# Fitting a minibinder to a CENP-V/GFA domain

The site on this CENP-V/GFA domain-containing protein from Dothideomycetidae mixes aromatic and aliphatic side chains with polar groups and exposed loop backbone. A binder has to cover the greasy parts without leaving the polar ones cut off from both water and hydrogen-bond partners.

Target sequence: MAPSPQRATATCFCGTVQLELPVEGQDLTQVFVCHCLDCRKLTASVFTTAFVVKDSSLSHLRGESSLGTYARSSTIASGNTMTNYFCKDCGTLMYRRSSGFPGLSITRVGTVDDVSLHDTKLKPRVEIWCQSRVAWFGGVEGIKQSDDQAAL

Starting minibinder, 91 residues: GYAPNDPNSPAALLRRFFREAERQGVEDAEEQMQRINERSRREGMTIEDFQELQRIYREQSRRHRRRRSARLARALAAARRLLRELQQDLS

Computed backbone of the complex, before any changes:
């Protein structure tokens, strides 16, 4: 029997909400830096790091009832709804879901408790929306970069 | 994901869209892009499925550069809008 893929906990700032998430294997589908203006607003930073996991592998260890949601259908052409899931007690954004990608959750690398993973298994594999990157940041060395084109 | 030969996968639909657009043009380009989006909502689209859509778009963009087709240019513009929004949905 093959060993199970590694998992890690992710916790909001106040500790109320805790998830367990895959950090390797087929249920971890992407790890990225995003420079888009929406992400800047959502995280109060000039970029964000995130990883995409299958919902079936996202476990709520505690505090699911303390998650608030905010859903917005702001994209005109797609008609998709993006839903933010955040801790109602402290505001930490835990994950987002898009109606265009059912079954996936976009989680936030900074919520992962084992900080060594930020440098290793959760090191970004690609940067997206690089045309929006602030001028003083050169990006992540050695990874794929995608500009404002439709293609990643 | 989709079975490799599914004629109704988002990739198969997008390939068909570009073939028809180049051959005779499309009047309902936005509606056709919405069908691709609706399949992702209904049946699930993996990130790999999305990357395949992006590869199809890039190949057609290269063909347009070589052929200068007005029909292909209009089809590319419609597809680009959807793909950019789907990319933002993954942020």
């Amino acid at each position: 029997m093959a060993p199970s893929p590694q998992r890690a906990t992710a916790t909001c700032f106040c500790g109320t909400v805790q998830l367990e998430l895959p950090v390797e294997g087929q249920d971890l589908t992407q790890v990225f830096v995003c420079h888009c203006l929406d992400c800047r607003k959502l995280t109060a930073s000039v970029f964000t790091t995130a990883f995409v996991v299958k919902d079936s592998s996202l476990s709520h260890l505690r505090g699911e009832s303390s998650l608030g949601t905010y859903a917005r259908s702001s994209t005109i052409a797609s008609g998709n709804t993006m839903t933010n899931y955040f801790c109602k007690d402290c505001g930490t954004l835990m994950y987002r879901r898009s109606s265009g990608f059912p079954g996936l959750s976009i989680t936030r690398v900074g919520t992962v408790d084992d900080v060594s993973l930020h440098d290793t298994k959760l090191k970004p594999r690609v940067e997206i929306w690089c045309q929006s990157r602030v001028a003083w940041f050169g990006g992540v060395e050695g990874i794929k970069q995608s500009d404002d084109q439709a293609a990643l | 994901g989709y079975a490799p030969n599914d004629p109704n996968s988002p990739a198969a639909l997008l390939r068909r869209f570009f073939r028809e657009a180049e051959r005779q043009g499309v009047e309902d380009a936005e509606e056709q892009m919405q069908r691709i989006n609706e399949r992702s909502r209904r049946e699930g689209m993996t990130i790999e499925d999305f990357q395949e859509l992006q590869r199809i778009y890039r190949e057609q963009s290269r063909r347009h550069r070589r052929r200068r087709s007005a029909r292909l240019a209009r089809a590319l513009a419609a597809a680009r809008r959807l793909l950019r929004e789907l990319q933002q949905d993954l942020s």

Every structure here is a prediction, and every effect on binding is computed from those models rather than measured.

## p.Asp89Asn + p.Leu90Phe

What happens when the end of binder helix 4 loses a charge and gains a ring? The variant comes out behind the start in the prediction and is dropped.

At the start, binder Asp89 hydrogen-bonds to target Asn80 and Ser98, while binder Leu90 rests against target Phe101. Asparagine replaces an acceptor with a donor and phenylalanine needs more room, but the variant cannot be placed reliably, so either could be responsible.

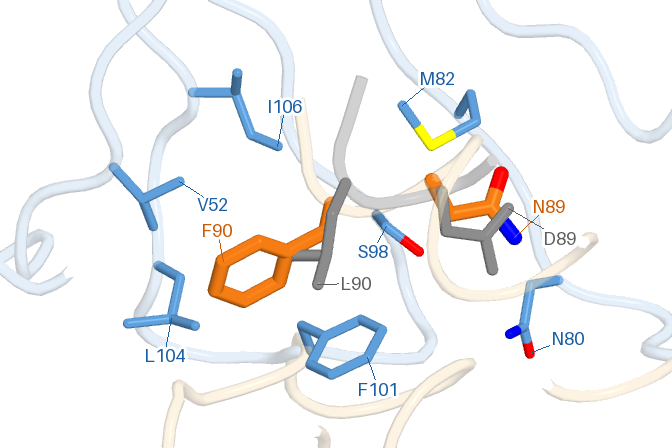
Substitutions p.Asp89Asn + p.Leu90Phe are overlaid on the earlier pose, with old side chains gray, new ones orange and target residues, including Asn80, Ser98 and Phe101, blue. Only one of the repeated predictions is pictured each time, with dashes for its possible hydrogen bonds; the text counts only contacts that most of the models share.

## p.Gln51Val + p.Gln88Phe

How do hydrophobic replacements for two glutamines fare? They are predicted to diminish binding, so the start stays.

Binder Gln51, in helix 3, has no stable contact, whereas binder Gln88 hydrogen-bonds to target Asp38 and lies against Trp129. Phenylalanine cannot make that bond, a possible cost, though the new binding geometry is uncertain and neither substitution is isolated.

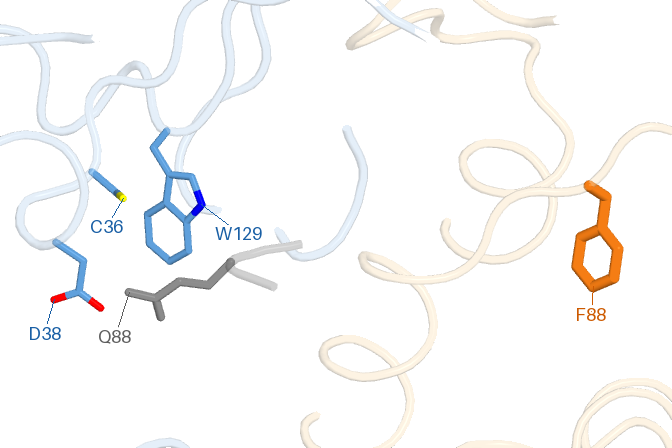
Substitution p.Gln88Phe is overlaid on the earlier pose beside target Cys36, Asp38 and Trp129.

## p.Glu85Ile

What does trading an acid for a branched hydrocarbon do in helix 4? It is predicted to boost binding greatly and becomes the best design so far.

Binder Glu85 hydrogen-bonds to the backbone of target Ala77 and Ser78 and to the Ser78 side chain. Isoleucine gives up those bonds but still covers both residues, and binder Tyr2 gains a bond to the Ala77 backbone. Covering this loop without stripping water from a charge may be worth more than the lost bonds.

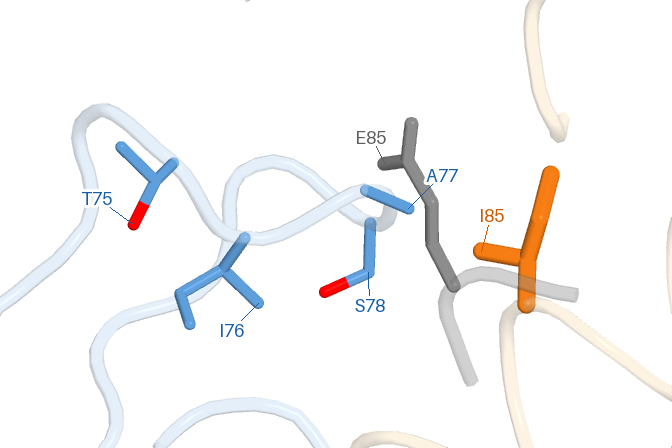
Substitution p.Glu85Ile appears beside target Thr75, Ile76, Ala77 and Ser78.

## p.Glu43Lys + p.Asp89Thr

What if a loop charge reverses while position 89 becomes threonine? The pair falls far behind the best design so far in the prediction.

Binder Glu43 only grazes target Ser99 and Pro102, while binder Asp89 now bonds to target Ser78, Asn80 and Ser98. A hydroxyl probably cannot replace that carboxylate, but with no dependable model of the complex, the lysine may share the blame.

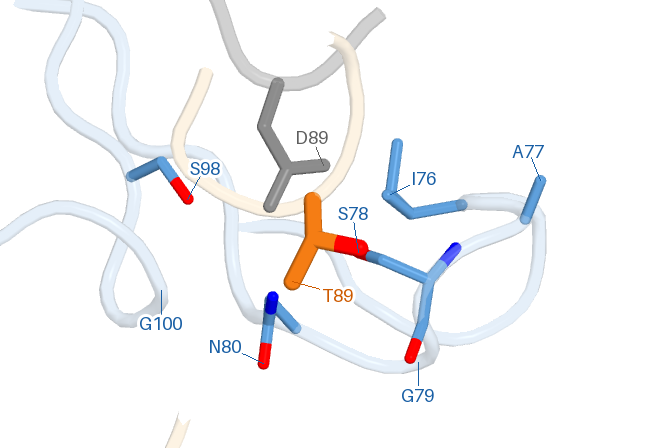
Substitution p.Asp89Thr is overlaid on the earlier pose near target Ser78, Asn80 and Ser98.

## p.Gln88Tyr + p.Asp89Phe

How does helix 4 respond to adjacent aromatic rings? They are predicted to be very harmful and are not kept.

Binder Gln88 previously leans on target Trp129, and phenylalanine at 89 cannot reproduce the aspartate's hydrogen bonds. Lost bonding and crowding are both plausible, although the variant's placement is uncertain.

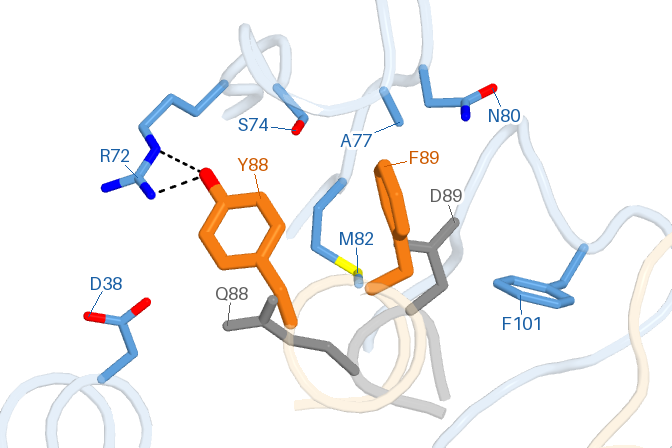
Substitutions p.Gln88Tyr + p.Asp89Phe appear with target Asp38, Asn80, Met82 and Phe101.

## p.Met45Phe + p.Gln87Ile

What comes of phenylalanine in a loop and isoleucine in helix 4? The pair is predicted to be harmless, but offers no advantage and is set aside.

Binder Phe45 keeps methionine's backbone bond to target Gly100 and its contact with Phe101. Binder Ile87 retains target Ile128 and Trp129 but loses Gln149 and the bond to the Ala150 backbone. New contacts elsewhere, including binder Ile47 with target Thr29, may compensate.

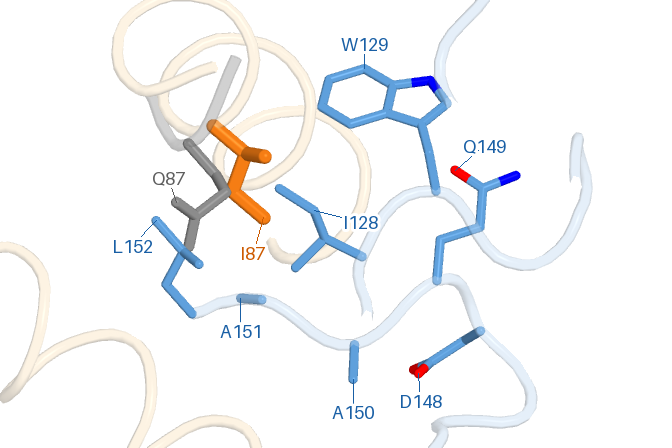
Substitution p.Gln87Ile appears with target Ile128, Trp129, Gln149 and Ala150.

## p.Tyr2Phe

Does a hydroxyl near the binder's N-terminus matter? Removing it leaves predicted binding about the same, and tyrosine stays.

Binder Tyr2's bond to the target Ala77 backbone gives way to ring contact with target Ser78, suggesting that this bond is dispensable.

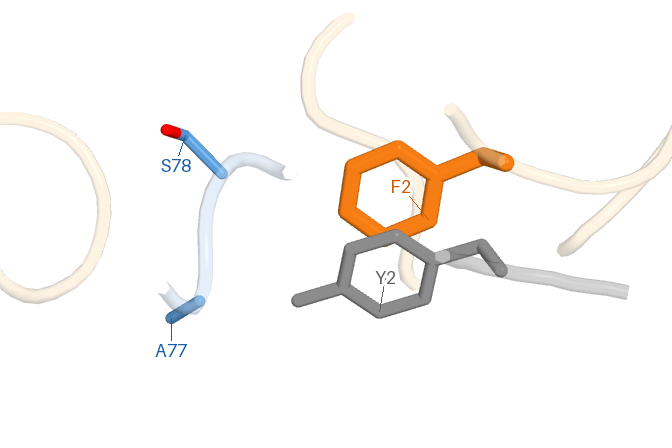
Substitution p.Tyr2Phe appears beside target Ala77 and Ser78.

## p.Asp89Tyr

What does tyrosine at position 89 do by itself? It is predicted to diminish binding sharply, so aspartate remains.

Besides making its hydrogen bonds, binder Asp89 nestles against target Met82, Ser98 and Phe101. No trustworthy arrangement emerges with tyrosine, consistent with a polar recess suited to a compact carboxylate.

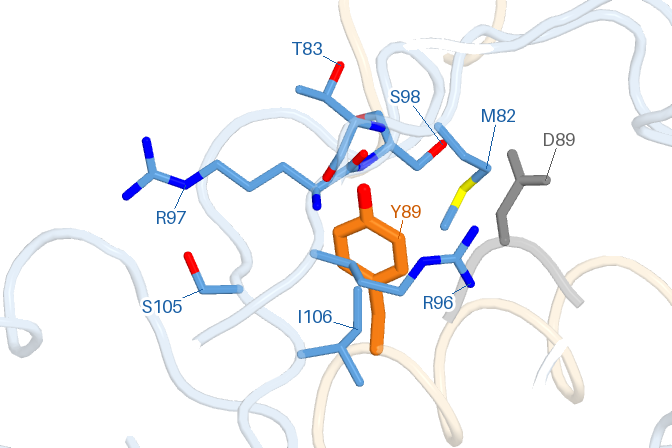
Substitution p.Asp89Tyr is overlaid on the earlier pose near target Met82, Arg96 and Ser98.

## p.Ile85Val + p.Asp89Ser

How do smaller side chains at 85 and 89 compare? The variant comes out far behind in the prediction.

Valine offers less surface to target Ala77 and Ser78, and serine is unlikely to reach all of aspartate's partners. The complex is too uncertain to separate these effects.

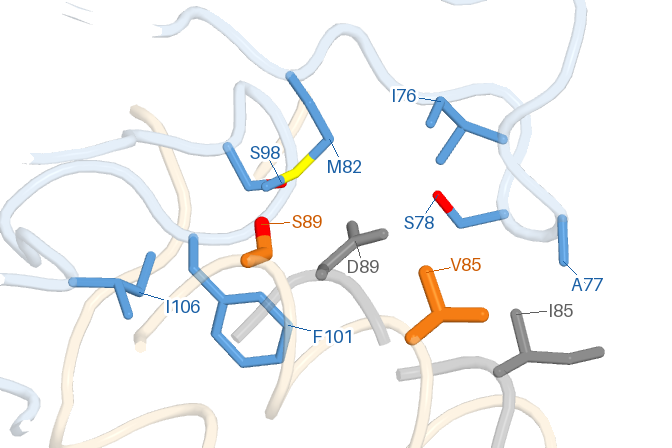
Substitutions p.Ile85Val + p.Asp89Ser are overlaid on the earlier pose near target Ala77, Ser78 and Ser98.

## p.Ile85Gln

What about a neutral amide at position 85? It is predicted to be very harmful, and isoleucine is retained.

Binder Ile85 covers target Ala77 and Ser78, whereas the glutamine variant has no reliable placement. Since glutamate also trails isoleucine, the preference seems to involve nonpolar character or branched shape, beyond simply lacking charge.

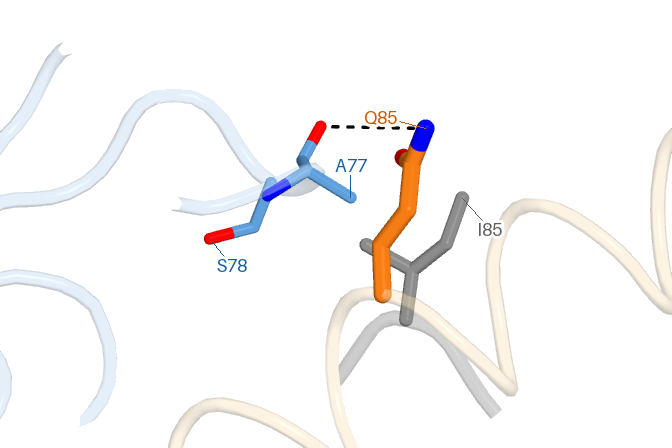
Substitution p.Ile85Gln appears with target Ala77 and Ser78.

## p.Leu90Val

What follows from shortening the last side chain of helix 4? Predicted binding drops steeply, so leucine stays.

Binder Leu90 sits against target Phe101. Valine is also hydrophobic, but it reaches less far and favors helices less. Either could explain why no convincing complex emerges.

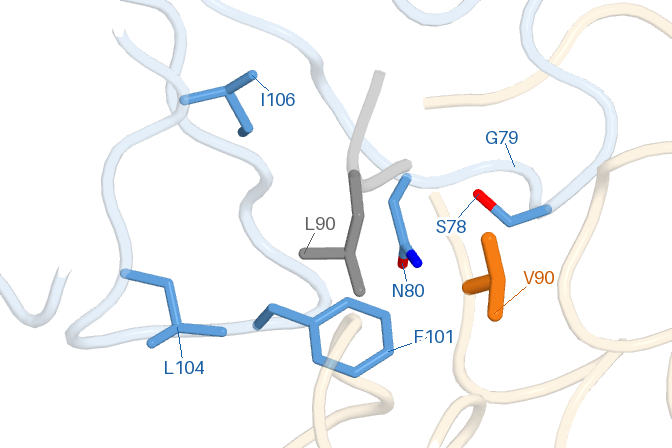
Substitution p.Leu90Val is overlaid on the earlier pose near target Phe101, Leu104 and Ile106.

## p.Ile47Glu + p.Gln87Met

How does an acid in helix 3 combine with methionine in helix 4? The pair lands far behind in the prediction and is discarded.

Binder Ile47 touches target Leu104, while binder Gln87 lies against target Ile128 and Trp129 and bonds to the Ala150 backbone. A charge beside leucine is a plausible penalty, but the variant's geometry is unresolved and methionine cannot be cleared.

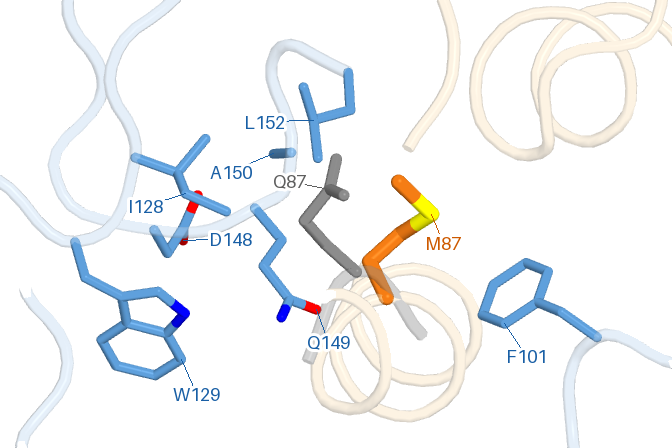
Substitution p.Gln87Met appears with target Ile128, Trp129 and Ala150.

## p.Ser40Val

What does valine in place of serine do in helix 2? It is predicted to be helpful and is carried forward.

Neither side chain makes a lasting target contact, so there is no direct explanation. Among the shifts elsewhere, binder Ile47 gains target Thr29, and binder Gln88 reaches target Ile76 and the Thr75 backbone. The binder may settle differently on the site.

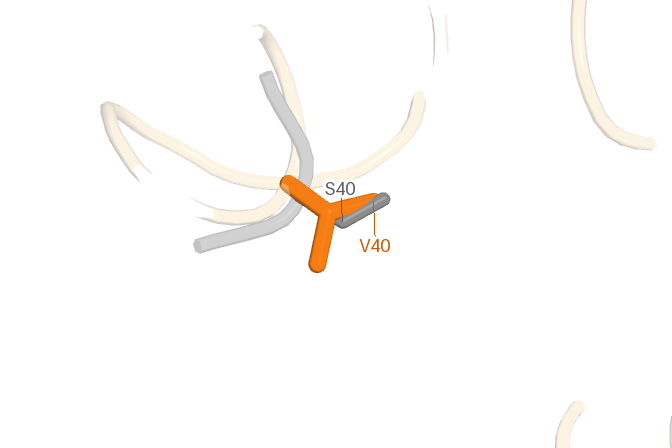
Substitution p.Ser40Val is shown with no target residue near enough to draw.

## p.Asn37Leu + p.Arg80Lys

How do leucine in helix 2 and lysine in helix 4 fare together? They come out ahead in the prediction, giving a new best design so far.

Binder position 37 has no stable target contact before or after. Binder Arg80 has none either, and Lys80 merely brushes target Gln149. Binder Gln54 regains a contact with target Leu152 that was lost with p.Ser40Val. These small shifts do not clearly explain the gain or assign it to either substitution.

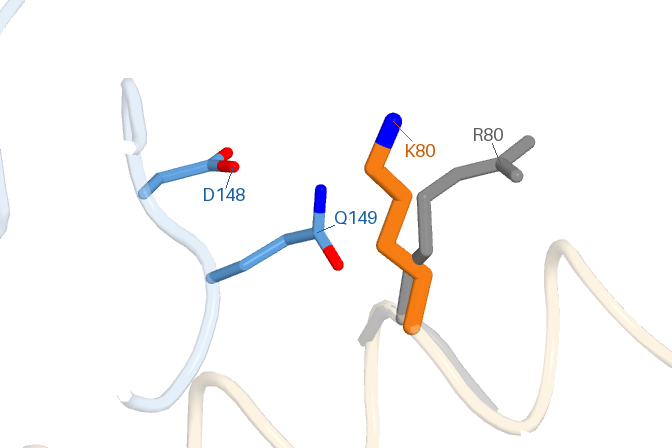
Substitution p.Arg80Lys appears beside target Asp148 and Gln149.

## p.Lys80Tyr

What changes if that lysine becomes tyrosine? The prediction is essentially level, and lysine stays.

Binder Tyr80 bonds to the target Asp147 backbone and lies along Asp147, Asp148 and Gln149, while binder Gln54 loses target Leu152. A broader local contact need not mean stronger predicted binding.

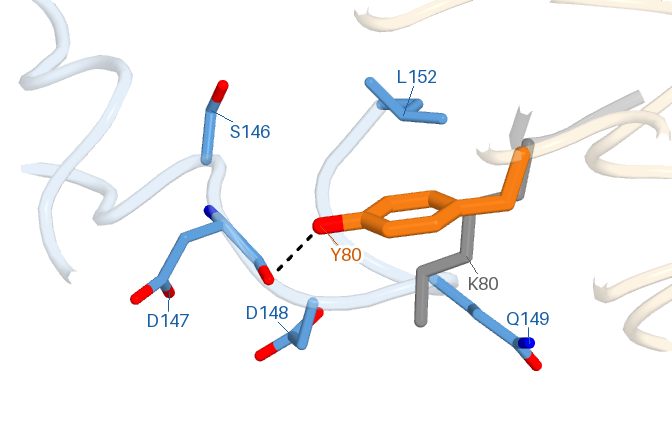
Substitution p.Lys80Tyr appears with target Asp147, Asp148 and Gln149.

## p.Glu48Asp + p.Gln87Trp

What results from a shorter acid in helix 3 and tryptophan at 87? The pair is predicted to be roughly neutral and is not adopted.

Binder Asp48 loses glutamate's salt bridge to target Lys54. Binder Trp87 keeps target Ile128, adds Phe32, Trp129 and Gln149, and bonds to the backbone of Gln149 instead of Ala151. The effects may cancel, or both may be small.

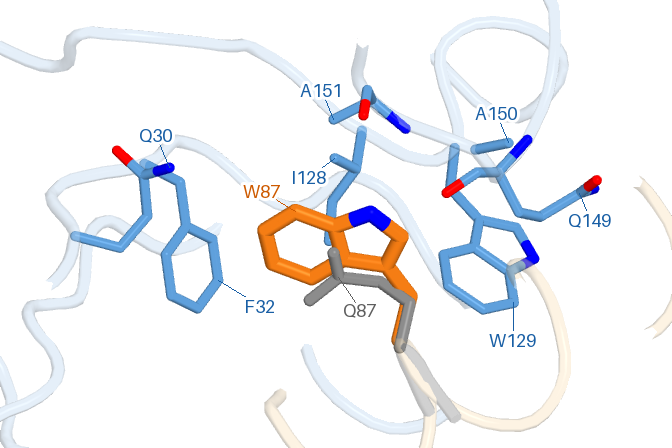
Substitution p.Gln87Trp appears with target Phe32, Ile128, Trp129 and Gln149.

## p.Asn37Leu + p.Ser40Val + p.Arg80Lys + p.Glu85Ile

The best design overall carries these substitutions and comes out far ahead of the start in the prediction.

Final sequence: GYAPNDPNSPAALLRRFFREAERQGVEDAEEQMQRILERVRREGMTIEDFQELQRIYREQSRRHRRRRSARLARALAAAKRLLRILQQDLS

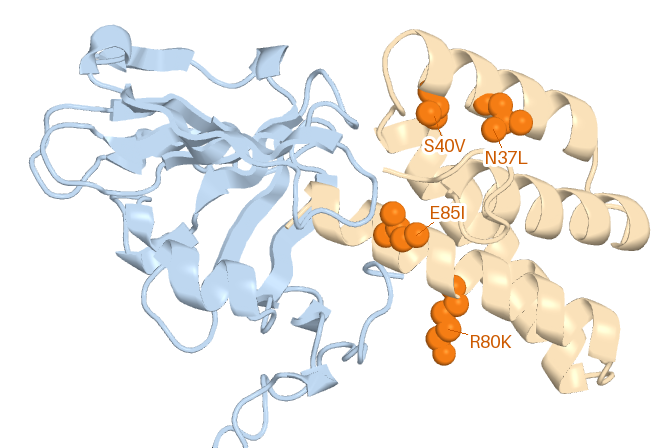
The final complex shows the target in pale blue and the binder in pale orange, with side chains that differ from the start as orange spheres.

The predictions favor an interface centered on the end of binder helix 4: nonpolar Ile85 over target Ala77 and Ser78, compact Asp89 bonding to target Ser78, Asn80 and Ser98, and Leu90 reaching target Phe101. Binder Met45 and Phe50 also surround that ring, binder Ile47 covers target Thr29 and Leu104, and binder Arg84 and Gln88 rest on target Trp129. Binder positions 2, 45, 80 and 87 accept some variety, and Val40 is favored without steady target contact.

The predictions argue against glutamate or glutamine at binder position 85, shortening Leu90, and replacing Asp89, since every variant lacking it falls behind. Aromatic rings at 88 or 90 and an acid at 47 also warrant caution, though that evidence comes only from paired substitutions.